Student: The target is a DUF86 domain-containing protein from the Patescibacteria group.

Target sequence: MDNFEKISLRLAKLEEYRKALNRFKAVEAVDLQKDRDKAAIVERNLQLAIECCVDIAELLIISGRLKKADDGKDAIIIVGEAGIIDKEFAREFSKTVGFRNLLIHEYLDIDYQKVAENLKSNLEDFEVFAQSVARYLTG

Starting minibinder: MSKEERRRRNLKKFKKLYEEYLKTGKVPEEEFDDPFDGVREILKKHPGFNAEKALKTLFRLAAKP

Structure prediction before any mutation:
């Protein structure tokens, strides 16, 4: 299987970022607004976790000779259409990829209420994605 | 054999390969028709902690119900 090594290493990184975020899953927006160190940790690890998922999806597309993705959201959808991850999960999870752009390009306007409200569900999504990919690689 | 049964069989073989690697420091030779060429490549290219972390993570994720 092409890219097995690259995907496996990124799964380990994704789990590292998810673990770092897990202790903040009950965080409130005011905590992030008042504590710049905590906000930086959450923002950076969330960005990195999303990037890992996109990288993994793109590597799976190449190894499976699937159709070329237009962007990271499309890569997640294509991987779902191929049956590597659940198709319905992929459609919902692709929306989380869009959140990455907010974290990268809009530093002054980060909506910490959105970050706090979505953190727990994002952590669950990363776990489901990682498990589905691992099962595919070992099946 | 169901997809789940094949996965469980493959995870058992993977665990055996990895345990042998930990005991001997050598990557076990390819068994006929096994799916673990990628695992062998990781162990050969990245000996040490990063390869172990990656494979432990993969194994744990794949084994979860």
């Amino acid at each position: 299987m092409d890219n097995f090594e690259k995907i496996s290493l990124r799964l380990a990184k994704l789990e590292e970022y998810r673990k770092a975020l897990n202790r903040f899953k009950a965080v409130e927006a005011v905590d992030l607004q008042k504590d710049r160190d905590k906000a930086a940790i959450v923002e950076r690890n969330l960005q990195l976790a999303i990037e890992c998922c996109v990288d993994i999806a793109e590597l799976l597309i190449i190894s499976g000779r699937l159709k070329k993705a237009d962007d990271g959201k499309d890569a997640i959808i294509i991987v779902g259409e191929a049956g590597i991850i659940d198709k319905e999960f992929a459609r919902e999870f692709s929306k989380t990829v869009g959140f990455r752009n907010l974290l990268i390009h809009e530093y002054l306007d980060i909506d910490y209420q959105k970050v706090a409200e979505n953190l727990k569900s994002n952590l669950e999504d990363f776990e489901v994605f990682a498990q589905s990919v691992a099962r595919y690689l070992t099946g | 054999m169901s997809k789940e049964e094949r996965r469980r069989r493959n995870l058992k073989k993977f665990k055996k390969l990895y345990e042998e690697y930990l005991k001997t420091g050598k990557v076990p030779e390819e068994e006929f028709d096994d799916p673990f060429d990628g695992v062998r490549e990781i162990l050969k290219k990245h000996p040490g902690f990063n390869a172990e972390k990656a494979l432990k993570t993969l194994f744990r994720l794949a084994a979860k119900p």

Tutor: All structures and outcomes here are computed, with each effect judged by comparing the scores of predicted interfaces.

Student: The first step is K12E/I42T. Binder K12 has no steady contact with the target, while I42, in helix 2, rests against the target's F4 and E5. What happens?

Tutor: The modelled interface improves greatly, and this becomes the parent sequence. T42 keeps E5 but lets go of F4, and E12 stays off the target. Binder P35 now meets target F4 and T138, and binder R6 hydrogen-bonds to the backbone of target G139. A smaller, polar threonine may suit the neighboring glutamate, but neither mutation can be credited alone.

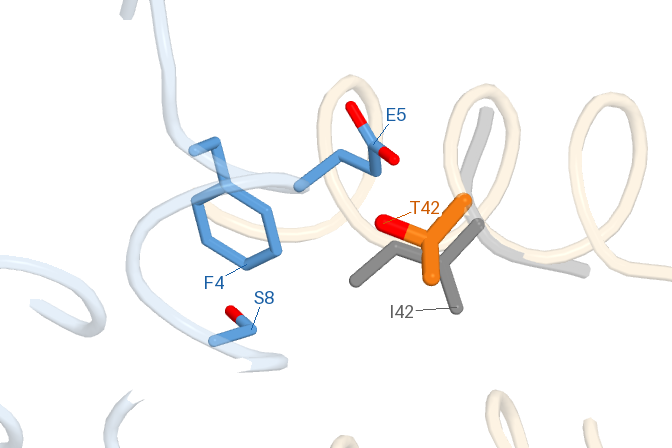
I42T near target F4, E5 and S8, with the old side chain gray, the new one orange and target residues blue. Here and below, any dashes link polar atoms that lie close in one sampled model; a bond that most other predictions lack is treated as absent in the text.

Student: Next is R6S/A62L/K64F. R6 makes that bond to G139, A62 sits against target A134, R135 and T138, and K64 forms a salt bridge with target E127.

Tutor: It comes out far behind in the prediction, with no reliable placement on the target. Phenylalanine cannot form a salt bridge, and leucine may crowd the space that alanine fits.

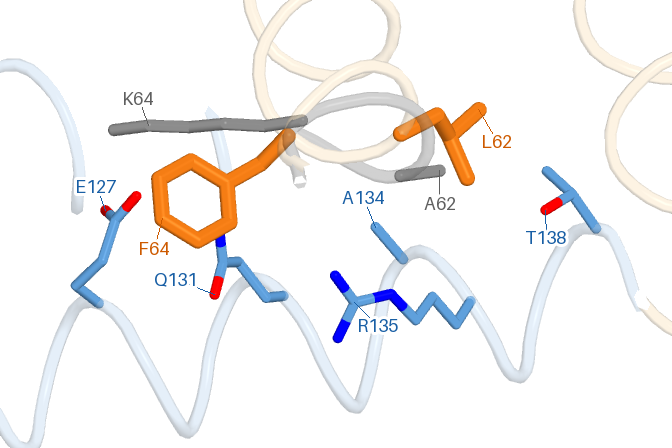
A62L/K64F beside target E127, Q131, A134, R135 and T138.

Student: What about L58V/L61K, in helix 3? L58 nestles among target F4, A134, L137 and T138, and L61 lies against target E15, A130 and A134.

Tutor: The variant is much inferior by the score, and its position is uncertain. Both leucines cover largely nonpolar surface, so shortening one and charging the other plausibly undermines the central packing.

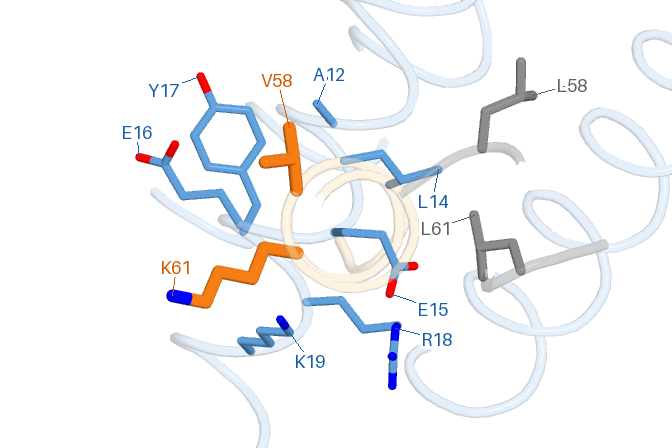
L58V/L61K overlaid on the parent's pose, with target residues including A12, E15 and E16.

Student: A54F/L61S changes that second leucine again, along with A54, which touches target S8 and L9.

Tutor: The modelled interface deteriorates sharply, leaving no dependable pose. Serine offers little of leucine's nonpolar surface, and a ring at 54 may hold the helices apart.

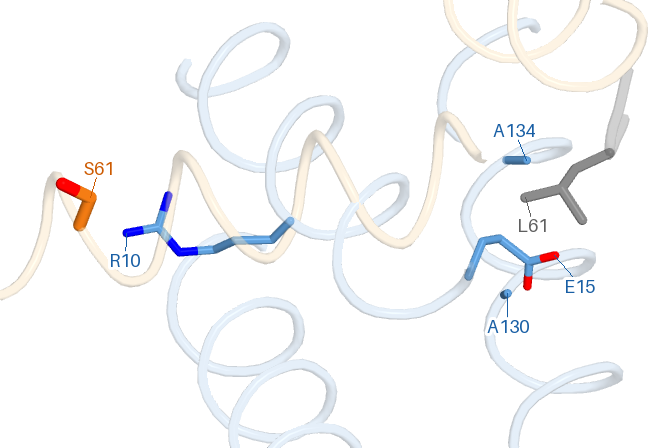
L61S on the parent's pose, near target R10, E15, A130 and A134.

Student: And R7Q/P35I/L55F? R7 lies against the target's similarly charged R135, P35 meets F4 and T138, and L55 only grazes F4.

Tutor: This falls far behind the parent sequence, and no clear arrangement emerges. Removing a like-charge pairing sounds helpful, but any benefit may be outweighed by lost packing or a changed shape where proline sits early in helix 2.

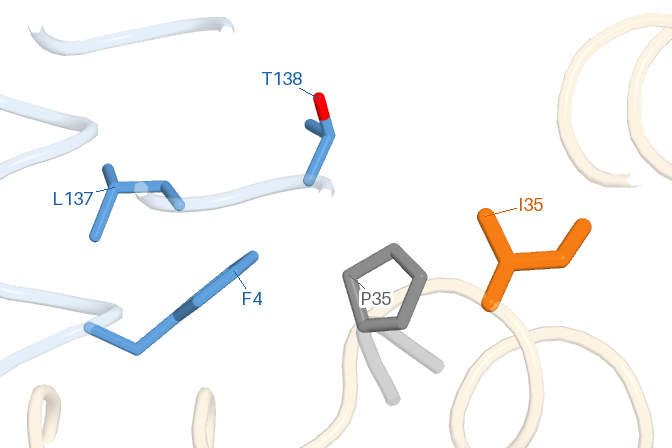
P35I placed on the parent's pose, beside target F4, L137 and T138.

Student: Y18L/G48I alters binder residues in helices 1 and 3, neither in steady contact with the target.

Tutor: It is superior by the score and becomes the parent sequence. The new side chains also stay off the target, and the one added contact puts binder E41 near the like-charged target E5, so contacts don't explain the gain. An effect on the binder's own fold is possible.

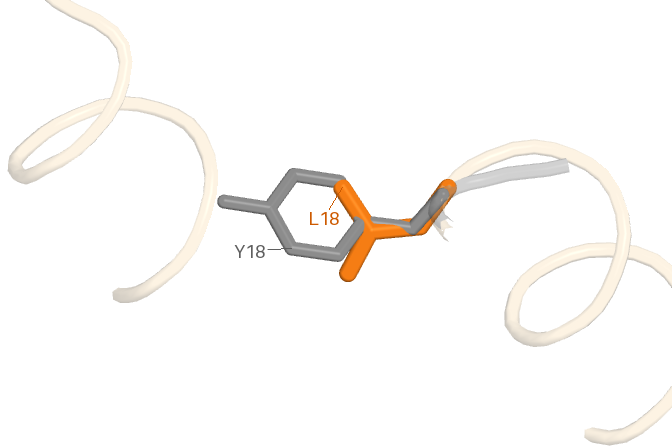
Y18L, with no target residue close enough to draw.

Student: Then comes A54Y/K64H. A54 touches target S8 and L9, while K64 pairs with E127 and bonds through its backbone to Q131 and R135.

Tutor: The prediction puts it far behind. Y54 contacts L9 and A12 instead of S8 and L9. H64 hydrogen-bonds to Q131 but loses the salt bridge, and binder N10 loses its bond to the backbone of target T138. The shorter, mostly neutral histidine probably replaces lysine poorly, and tyrosine may shift the fit.

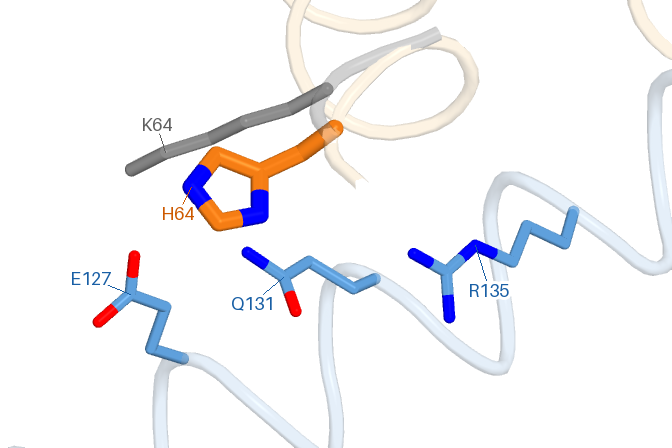
K64H with target E127, Q131 and R135.

Student: How does T57L/A62N/K64E fare? T57 rests on target A12 and E15, A62 on A134, R135 and T138, and K64 pairs with E127.

Tutor: It is heavily inferior by the score, without a trustworthy pose. Glutamate at 64 would face another negative charge, and the other two mutations add bulk where small residues fit.

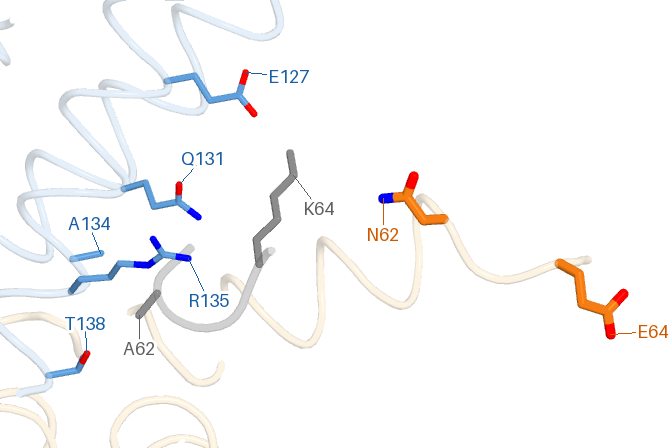
A62N/K64E overlaid on the parent's pose, near target E127, Q131, A134, R135 and T138.

Student: V39W/T57W introduces tryptophans where V39 brushes target F4 and T57 meets A12 and E15.

Tutor: The modelled interface deteriorates badly, and the binder finds no definite placement. There may be too little room for such large rings at one or both sites.

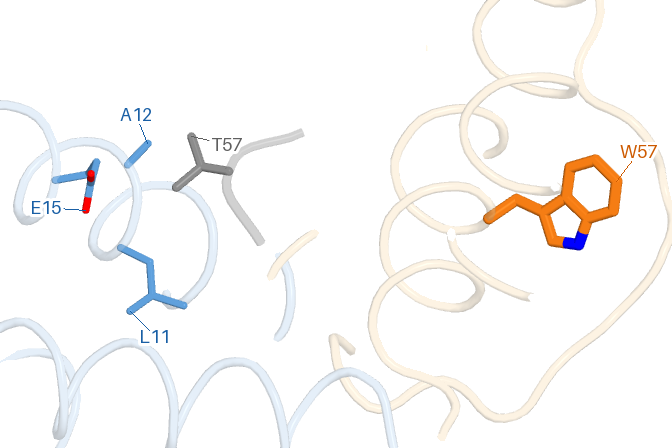
T57W on the parent's pose, with target L11, A12 and E15.

Student: What of E4Y/T42F/L58I? Binder E4 has no steady target contact, T42 touches target E5, and L58 sits among F4, A134, L137 and T138.

Tutor: It trails the parent sequence by a wide margin. Y4 stays off the target, and F42 spreads over E5, S8 and L9. I58 touches F4 and S8 but loses A134, L137 and T138. Isoleucine branches closer to the backbone than leucine, which may spoil its reach, though F42 could also be shifting the binder.

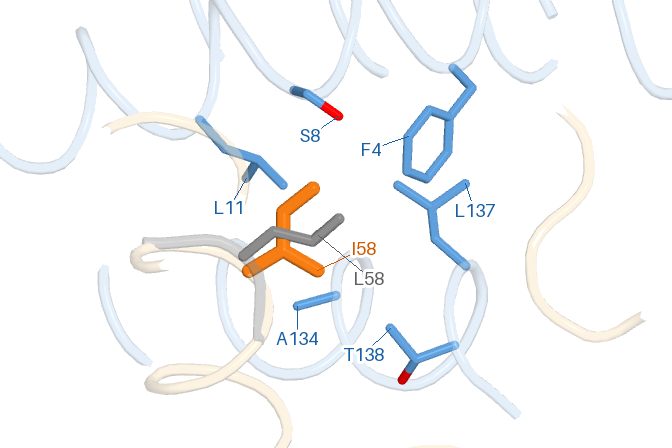
L58I among target F4, S8, L11, A134, L137 and T138.

Student: In N10Q/A54I, N10 is the binder residue bonded to the backbone of target T138, and A54 lies on S8 and L9.

Tutor: The result is far inferior by the score. Q10 loses the hydrogen bond and only skims T138, while I54 touches the same residues as alanine. The longer amide probably misplaces the bonding group, and the bulk at 54 brings no new partner.

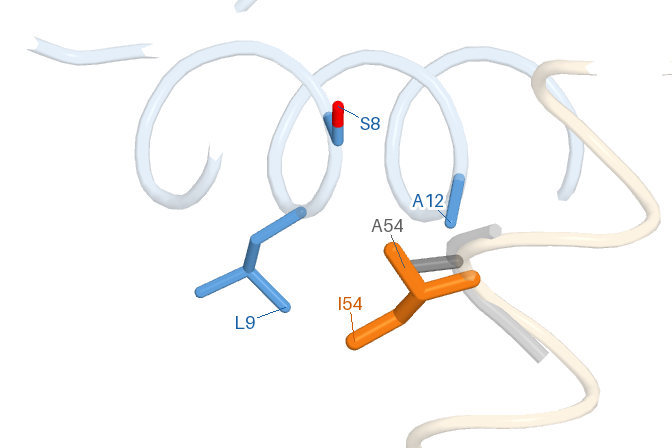
A54I beside target S8, L9 and A12.

Student: Next, V39E/L58M. V39 lightly touches target F4, and L58 fills the space by F4, A134, L137 and T138.

Tutor: The modelled interface deteriorates greatly, and the pose is unresolved. Flexible methionine may fill that space less well, while glutamate brings a charge toward an aromatic ring. Valine, isoleucine and methionine at 58 all appear in losing variants, though always with other mutations.

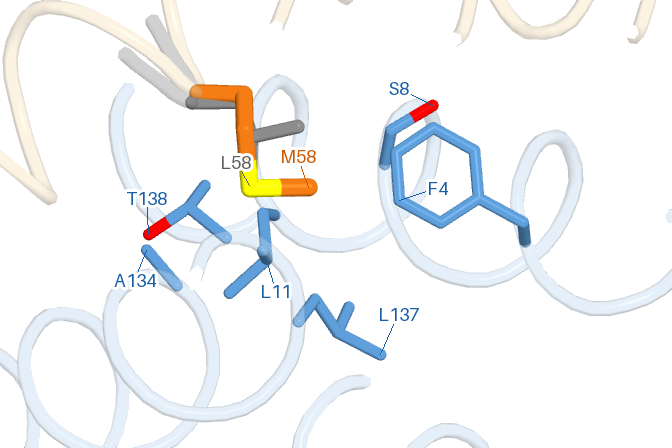
L58M with target F4, S8, L11, A134, L137 and T138.

Student: And K53H/K64R/P65L? The lysines form salt bridges with target E16 and E127 respectively, and P65 grazes Q131 and R135.

Tutor: It lands far behind in the prediction, with no convincing placement. Arginine keeps the charge at 64, so charge there is not enough to rescue this combination. Its different shape, a weakened pairing with E16 or the altered tail could be responsible.

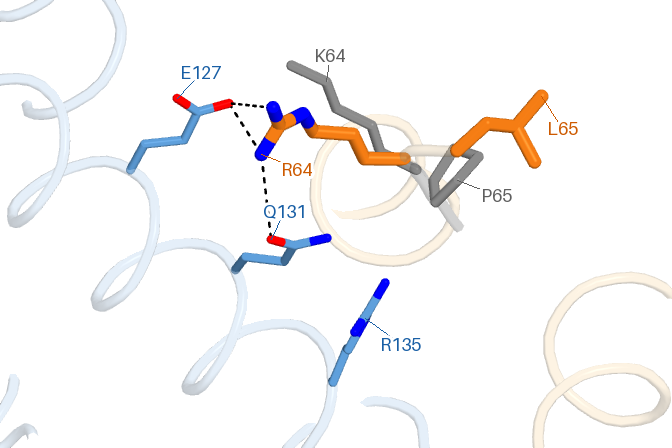
K64R/P65L near target E127, Q131 and R135.

Student: H46F/L61V changes a loop histidine lying on target E5 and L9, and the leucine covering A130 and A134.

Tutor: By the score it is greatly inferior, and its pose is unreliable. Phenylalanine offers E5 no polar partner, and valine, like serine and lysine earlier, may fail to reproduce leucine's packing.

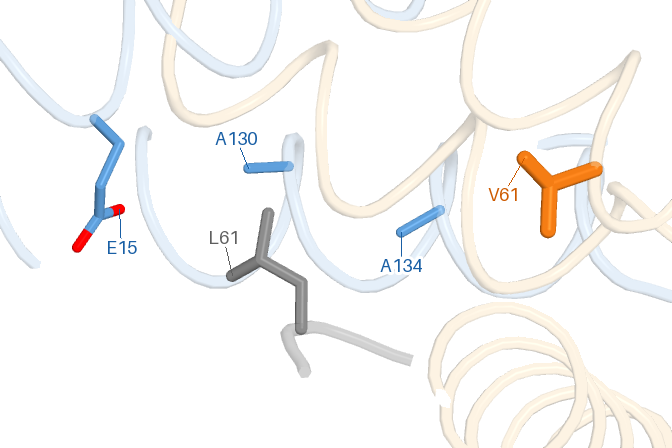
L61V laid onto the parent's pose, by target E15, A130 and A134.

Student: What does N50R/K64I do? N50 has only marginal contact with target L9, and K64 pairs with E127.

Tutor: The modelled interface deteriorates steeply, with no settled pose. Isoleucine cannot make the salt bridge, a plausible cause, though the arginine's part is unknown.

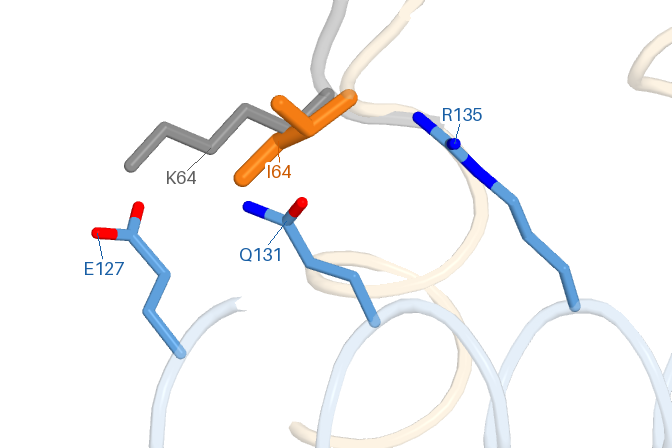
K64I beside target E127, Q131 and R135.

Student: R7K/A54G keeps a positive charge next to target R135 and shrinks the residue touching S8 and L9.

Tutor: This comes out far behind and cannot be placed with confidence. Glycine removes the packing methyl group and tends to loosen helices. Given the losses with larger residues too, alanine may be the size that fits, although lysine could also pack differently from R7.

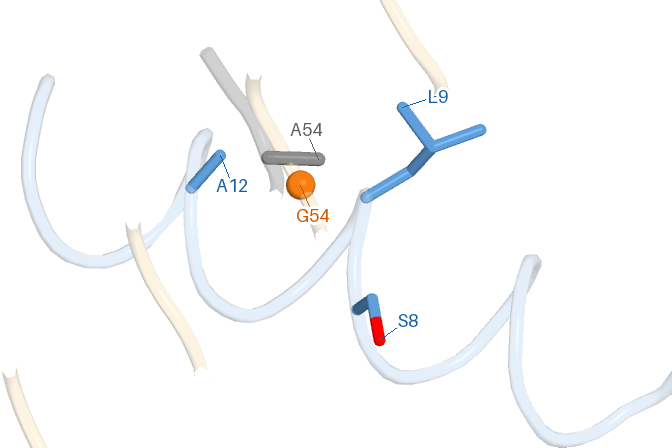
A54G with target S8, L9 and A12.

Student: How about N10G/P35L/F59W? N10 bonds to the backbone of target T138, P35 touches F4 and T138, and F59 also leans on T138.

Tutor: It is far inferior by the score, with an uncertain pose. All three mutations alter the surroundings of T138, probably removing a hydrogen bond while crowding the packing.

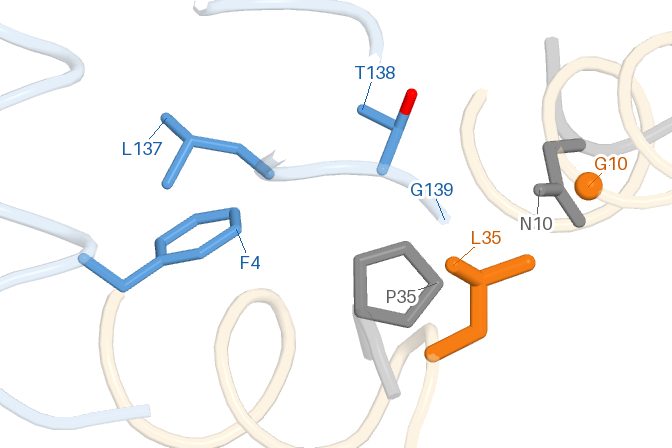
P35L/N10G on the parent's pose, near target F4, L137, T138 and G139.

Student: And F14M/D37E/N50E? Binder F14 and D37 have no steady target contact, and N50 just brushes target L9.

Tutor: The modelled interface improves, and these mutations are kept. M14 reaches target F4 and T138, while E37 stays off the target and E50 still only brushes L9. Binder R7 and L11 gain contact with T138, and binder D34 bonds to the backbone of target M1. Binder F59 leaves T138, and L61 and A62 lose backbone bonds to the target. Flexible methionine may extend the nonpolar packing, but its effect is not isolated.

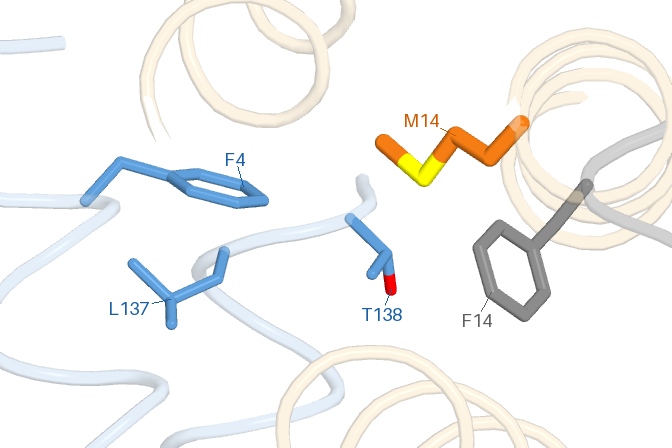
F14M beside target F4, L137 and T138.

Student: Which design is best overall?

Tutor: That one, which combines K12E/I42T, Y18L/G48I and F14M/D37E/N50E. Its predicted interface is confident and far superior to the start by the score, though real binding is unknown.

Final sequence: MSKEERRRRNLEKMKKLLEEYLKTGKVPEEEFDDPFEGVRETLKKHPIFEAEKALKTLFRLAAKP

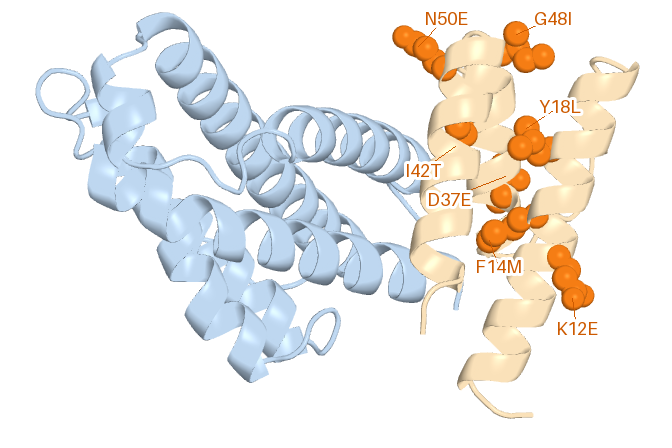
The whole final complex, with the target pale blue, the binder pale orange and side chains that differ from the start as orange spheres.

Student: So what does this target want from a binder?

Tutor: The predictions favor nonpolar packing around target F4, A130, A134, L137 and T138, supplied by binder L58 and L61 with support from L11, M14 and P35. They favor small side chains where helix 3 approaches closely: A54 against target S8 and L9, T57 against A12 and E15, and A62 against A134 and T138.

Around that core they favor well-placed polar groups: binder N10 for the backbone of T138, T42 and H46 beside E5, and K64 for E127. In the final model, binder R60 also pairs with target E15.

They disfavor bulk at the small positions, glycine at 54, and replacing the central leucines, N10, P35 or K64, even with similar residues. Since mutations always come in groups, each preference is an inference, and positions with little or no target contact still deserve attention, because every gain includes a mutation at one.